# Design review: a nanobody against a LytTR family transcriptional regulator

One tyrosine stands out at this site: a broad aromatic ring with a polar tip, set among strands and loops that carry an unusual number of acidic side chains. A binder here has to satisfy both greasy surface and negative charge. The target is a LytTR family transcriptional regulator from Periweissella, and the sequence shown may be only one of its domains. The binder is a nanobody, whose CDR loops make the contact.

Target sequence: MKITIEIDPSIPDLEVVLRTPQFNEQVSELQNILQAFDANQVPELIAPITYIKDDTEYYFNNAEVLFFETDDRDVYAHTINDAYIVKQRLYELEQRLMPGFMRISKSALLNVHAVYGLTRTVTGATVGFQNSPKVAFVSRRYFKDLKERLEEERNL

Starting nanobody sequence: QVQLQESGGGTVQPGGSLKLSCSAAPETFSRLFTMGWFRQAPGQEREFVAGIRKSGRTTYYADSVKGRFTISRDNAMNAVYLQMNSVKAEDTAVYYCAAALSLVLTLSPENVAYWGQGTQVTVSS

Residues are numbered sequentially along each chain. All structures and all changes in binding described here were computed by a model judging each variant's interface; none was measured.

The tyrosine is the target's Y76. Near it lie H78 and A83, the acids E69, D71, D72 and D74, and a second greasy area formed by F67, P133, V135 and F137, with K134 alongside. In the starting design, the nanobody's F33 (CDR1) lay against Y76, H78 and A83. R31 (CDR1) formed a salt bridge with the target's D82, and R57 (CDR2) formed one with D72. In CDR3, L101 covered P133 and K134, S102 met F67, L103 lay along E69, T70 and D71, and both V104 and N111 touched F137.

## S102T

The mutant S102T was predicted to boost binding, and it became the working design. The nanobody's S102, in CDR3, had touched the target's F67 and used its side chain to hydrogen-bond to the backbone of V135. T102 lay against F67, H78 and K134 instead, and the V135 bond was not seen in the new pose. Threonine keeps serine's hydroxyl and adds a methyl group, so the likely benefit was extra nonpolar contact.

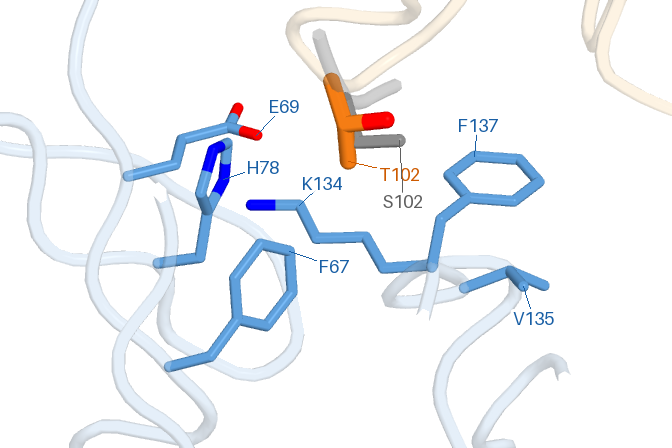
S102T in close-up, with the old side chain in gray, the new one in orange and the target's F67, E69, H78, K134, V135 and F137 in blue. Each close-up shows one of several predicted models, with close polar atoms joined by dashes; the description keeps to bonds found in a majority of the models.

## T102G

At the same CDR3 position, T102G was predicted to diminish binding greatly, so T102 stayed. The threonine had been in contact with the target's F67, H78 and K134. The model could not place the glycine variant reliably, so its contacts cannot be compared. Glycine has no side chain to cover those three residues, and that loss is the probable reason.

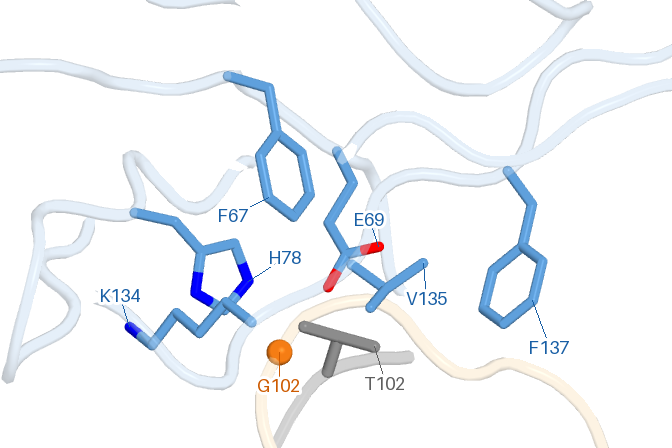
T102G laid onto the earlier design's pose, near the target's F67, H78 and K134.

## L101R

Next door in CDR3, the mutation L101R was also predicted to diminish binding by a large margin, and the working design was unchanged. L101 had rested on the target's P133 and K134. No dependable placement emerged for R101. Arginine brings a positive charge to a spot beside the positively charged K134, so repulsion is a reasonable inference.

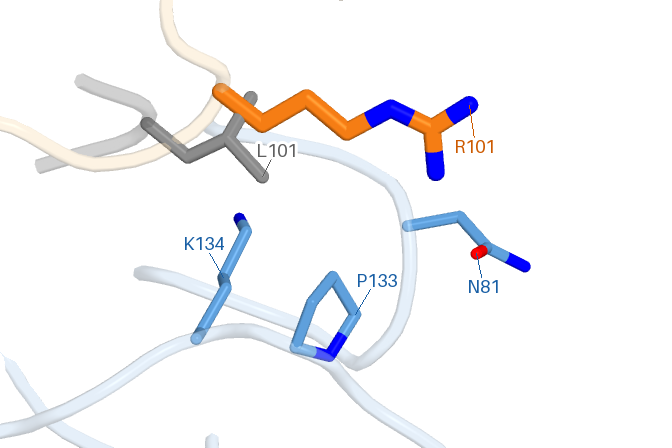
L101R in close-up, with the target's N81, P133 and K134.

## F33I, L101Y and N111D

This mutant changed CDR1 and CDR3 together: F33I, L101Y and N111D. A large drop in binding was predicted, and none of the three mutations was kept. Before the change, the nanobody's F33 covered the target's Y76, H78 and A83, L101 covered P133 and K134, and N111 only grazed F137. None of the replacements could be positioned with confidence. With three mutations at once and no trustworthy pose, the loss cannot be assigned to any one of them.

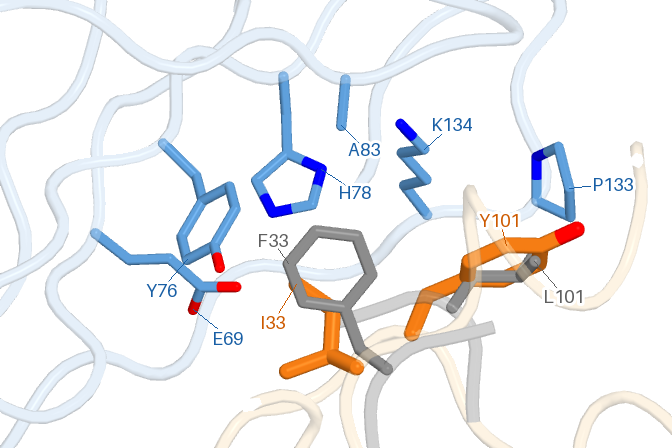
F33I and L101Y laid onto the earlier design's pose, near the target's Y76, H78, A83, P133 and K134.

## F33L and V104P

The paired mutations F33L in CDR1 and V104P in CDR3 were predicted to boost binding, and both were carried forward. L33 met the same target residues as F33 had: Y76, H78 and A83. P104 touched F137 more lightly than V104 did. Elsewhere, the nanobody's R53 gained a salt bridge with the target's D71, while K54 lost its contact with Y76. The new charge pairing may have helped, but the gain belongs to the pair and cannot be divided between them.

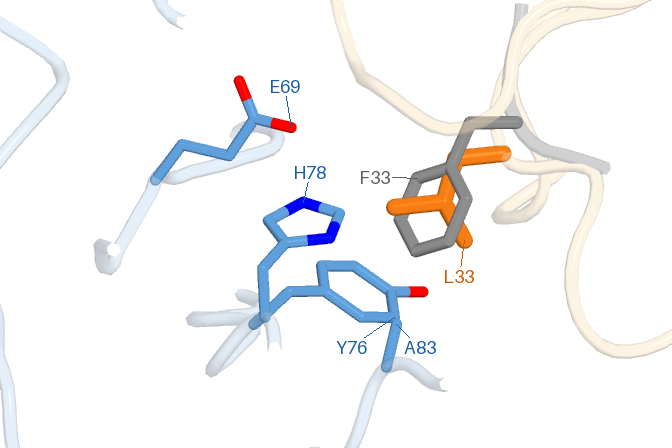
F33L in close-up, with the target's E69, Y76, H78 and A83.

## L103G

In the working design that now carried L33 and P104, L103G was predicted to diminish binding sharply, and L103 was retained. That CDR3 leucine had covered the target's E69, D71 and Y76, while its backbone hydrogen-bonded to E69. The glycine variant had no reliable pose. Removing the whole side chain would give up that coverage, which probably mattered while residue 33 was a leucine.

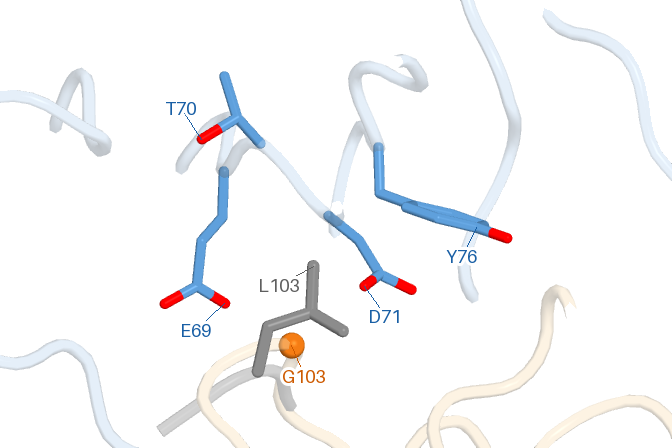
L103G in close-up, with the target's E69, T70, D71 and Y76.

## T58L, T102S and L103F

A mutant combining T58L in CDR2 with T102S and L103F in CDR3 was predicted to bind far less well, and the working design stood. F103 reproduced the contacts of L103, including the backbone hydrogen bond to the target's E69. L58 moved onto D72, where T58 had made only slight contact with D71 and D72. S102 gave up the threonine's contact with K134 for faint touches on E69, H78, V135 and F137, and L33 lost Y76 and A83. A greasy leucine beside an acid is a poor match in polarity, but the three mutations were not separated.

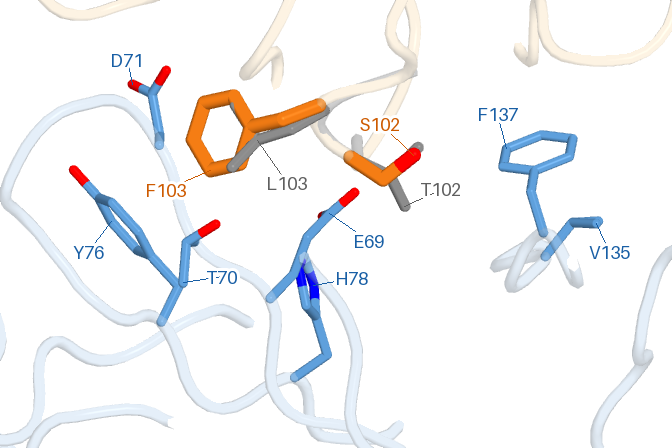
L103F and T102S in close-up, with the target's E69, D71, Y76, H78, V135 and F137.

## L103R

Binding was predicted to fall steeply with L103R, and leucine again remained at this CDR3 position. L103 lay against the target's E69, D71 and Y76. An arginine might have been expected to suit the two acids, yet the model found no dependable placement for it. The available contacts do not explain the result; they show only that nearby negative charge was not enough to make arginine acceptable here.

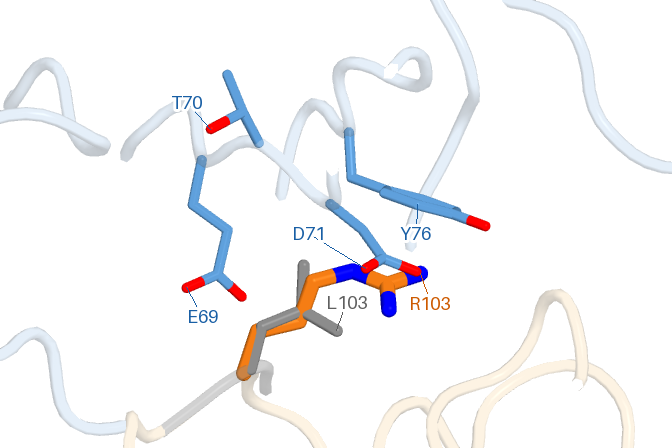
L103R laid onto the earlier design's pose, near the target's E69, T70, D71 and Y76.

## L33F, R53K and L103G

Three mutations came together here: L33F in CDR1, R53K in CDR2 and L103G in CDR3. The mutant was predicted to boost binding and became the working design. F33 now reached the target's E69, D71, Y76 and H78. G103 kept its backbone hydrogen bond to E69 but lost the leucine's side-chain contacts. K53 stayed against D71 without the salt bridge R53 had made. The neighboring K54 and S55 gained backbone hydrogen bonds to D71, and K54 also met Y76. The larger phenylalanine may have taken over surface that L103 had covered, which would fit glycine faring better here than it did beside L33. R53K changed too, so its share is unknown.

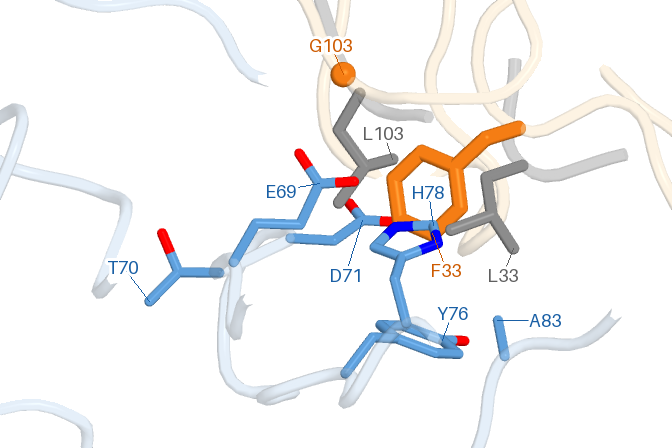
L33F and L103G in close-up, with the target's E69, D71, Y76, H78 and A83.

## F33W

With G103 in place, F33W was predicted to diminish binding heavily, so F33 was kept. W33 still met the target's Y76 and H78 and added A83, but it lost the contacts with E69 and D71. The nanobody's K54 also came away from Y76. Tryptophan is aromatic like phenylalanine but bulkier, so size is the more likely problem.

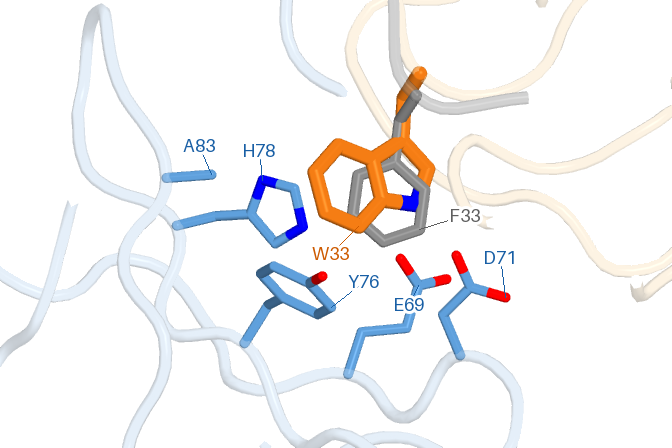
F33W in close-up, with the target's E69, D71, Y76, H78 and A83.

## R31E

The CDR1 mutation R31E was predicted to cause a large loss of binding and was not adopted. In the working design R31 made only a slight contact with the target's N81, and E31 made no lasting contact at all. The nanobody's K53 did gain a side-chain hydrogen bond to the backbone of T70. Reversing the charge places a negative group near the target's D82, and repulsion is a plausible cause, though the direct contacts alone would not suggest so large a drop.

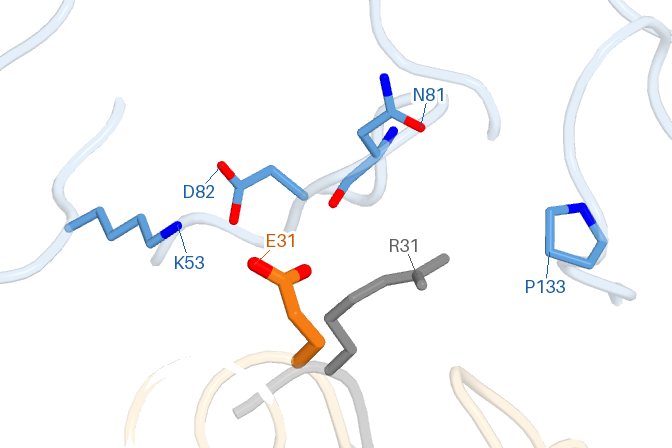
R31E in close-up, with the target's K53, N81, D82 and P133.

## G103L

Restoring leucine through G103L was predicted to diminish binding, though less severely than many of the other changes, and G103 stayed. L103 kept the backbone hydrogen bond to the target's E69 and added side-chain contact with E69 and D71. In exchange, the nanobody's F33 lost both of those residues, and T58 lost a hydrogen bond to D71. The likeliest reading is crowding: the leucine and phenylalanine side chains compete for the same surface.

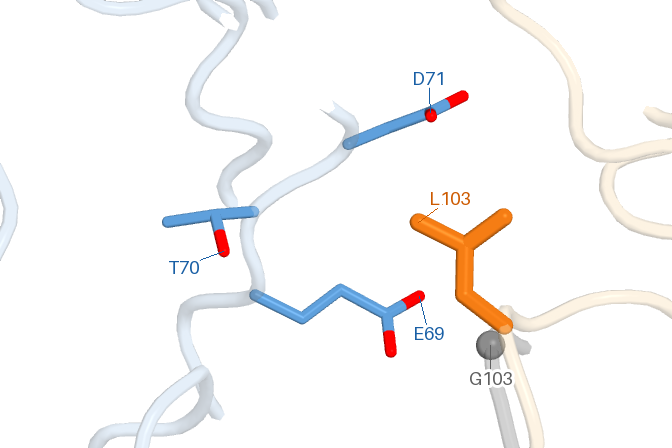
G103L in close-up, with the target's E69, T70 and D71.

## S55T and N111I

The pairing of S55T in CDR2 with N111I in CDR3 was predicted to weaken binding greatly, and neither mutation was kept. S55 had hydrogen-bonded to the target's D71 through both its backbone and its side chain. T55 bonded to D72 instead. I111 shifted from F137 to V135. T58 gained a hydrogen bond to D72, but F33 lost E69 and D71, and K54 lost Y76. Losing the bonds to D71 may have contributed, but the two mutations cannot be judged apart.

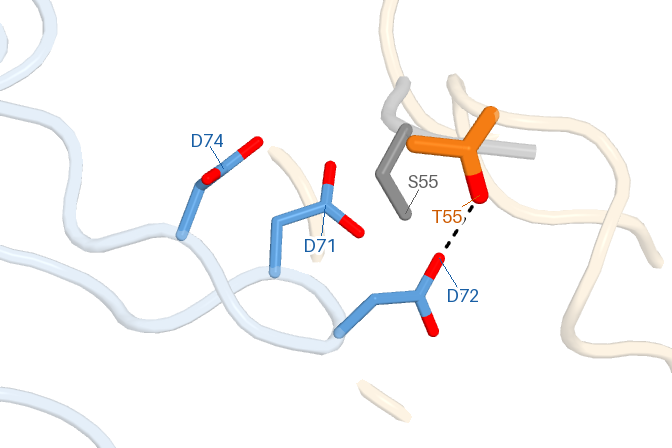
S55T in close-up, with the target's D71, D72 and D74.

## R57W, L101R and P104L

This mutant joined R57W in CDR2 to L101R and P104L in CDR3. Its predicted binding was far poorer, and the working design was unchanged. R57 had formed salt bridges with the target's D72 and D74, despite the like charge of R73 nearby. L101 had covered P133 and K134, and P104 had met F137. None of the new side chains had a trustworthy position. Exchanging arginine for uncharged tryptophan removes a good charge match, but the combination hides how much each mutation cost.

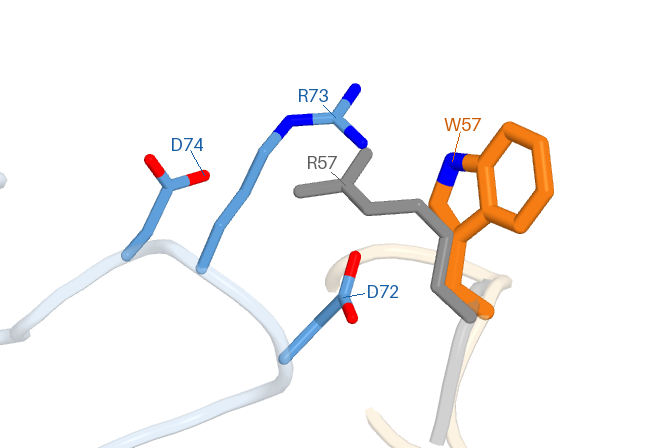
R57W in close-up, with the target's D72, R73 and D74.

## L105P

The single CDR3 mutation L105P was predicted to boost binding by a large margin, and it was carried forward. L105 had made only faint contact with the target's S105, S107 and S139. P105 instead lay against F137, beside the nanobody's P104 and N111. A nonpolar proline is better matched to an aromatic ring than leucine was to those serines, although one new contact seems a thin explanation for so large a gain.

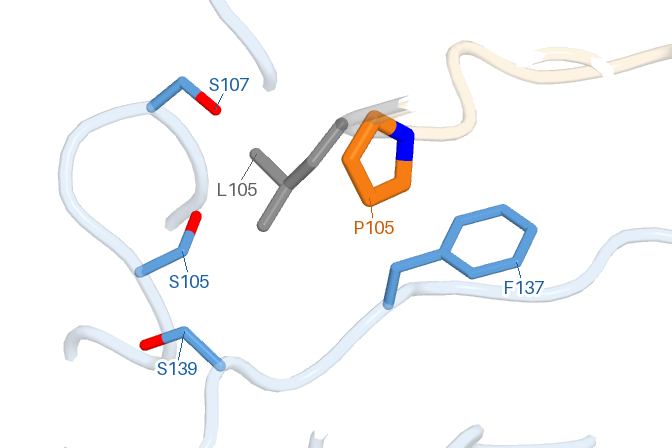
L105P in close-up, with the target's S105, S107, F137 and S139.

## The resulting design

The best design overall was the one carrying L105P, predicted to bind far better than the starting nanobody. It differs from the start by R53K, S102T, L103G, V104P and L105P; residue 33 had returned to phenylalanine.

Final nanobody sequence: QVQLQESGGGTVQPGGSLKLSCSAAPETFSRLFTMGWFRQAPGQEREFVAGIKKSGRTTYYADSVKGRFTISRDNAMNAVYLQMNSVKAEDTAVYYCAAALTGPPTLSPENVAYWGQGTQVTVSS

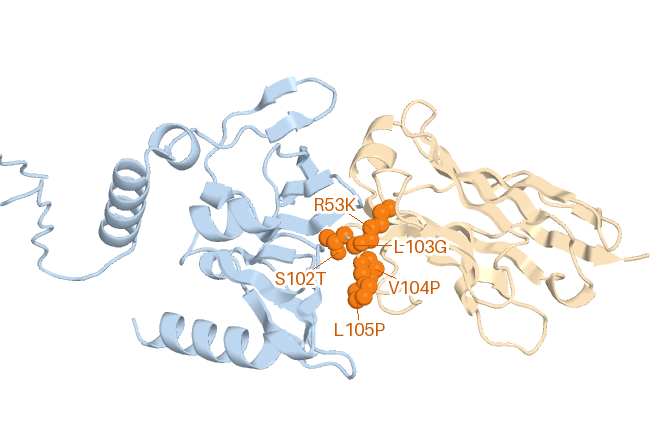
The whole final complex, with the target in pale blue, the nanobody in pale orange and the side chains that differ from the start as orange spheres.

## What this target wants from a binder

Around the target's Y76 and H78, the predictions favor a phenylalanine at nanobody position 33 with a glycine at 103. Leucine at 33 was workable beside L103, but tryptophan was strongly disfavored. Glycine at 103 was itself disfavored beside L33, so these two positions should be designed together.

Along the acids, the predictions favor keeping R57 near D72 and D74, and S55 and T58 near D71 and D72, although their replacements were tried only in combinations. Lysine at 53 belongs to a favorable combination, but was never isolated. R31 should not become glutamate, even though its contact is slight.

On the greasy side, threonine at 102 suits F67, H78 and K134 better than serine or glycine. Leucine at 101 suits P133 and K134, where arginine should be avoided. Near F137, proline at 105 has the clearest support. Proline at 104 arrived alongside another mutation, so its own value is less certain, and N111 is best left alone until its replacements are tested singly.

The broader lesson is to match small, well-shaped nonpolar groups to the greasy surface and positive or hydrogen-bonding groups to the acids, and to recheck neighboring positions whenever one side chain changes size.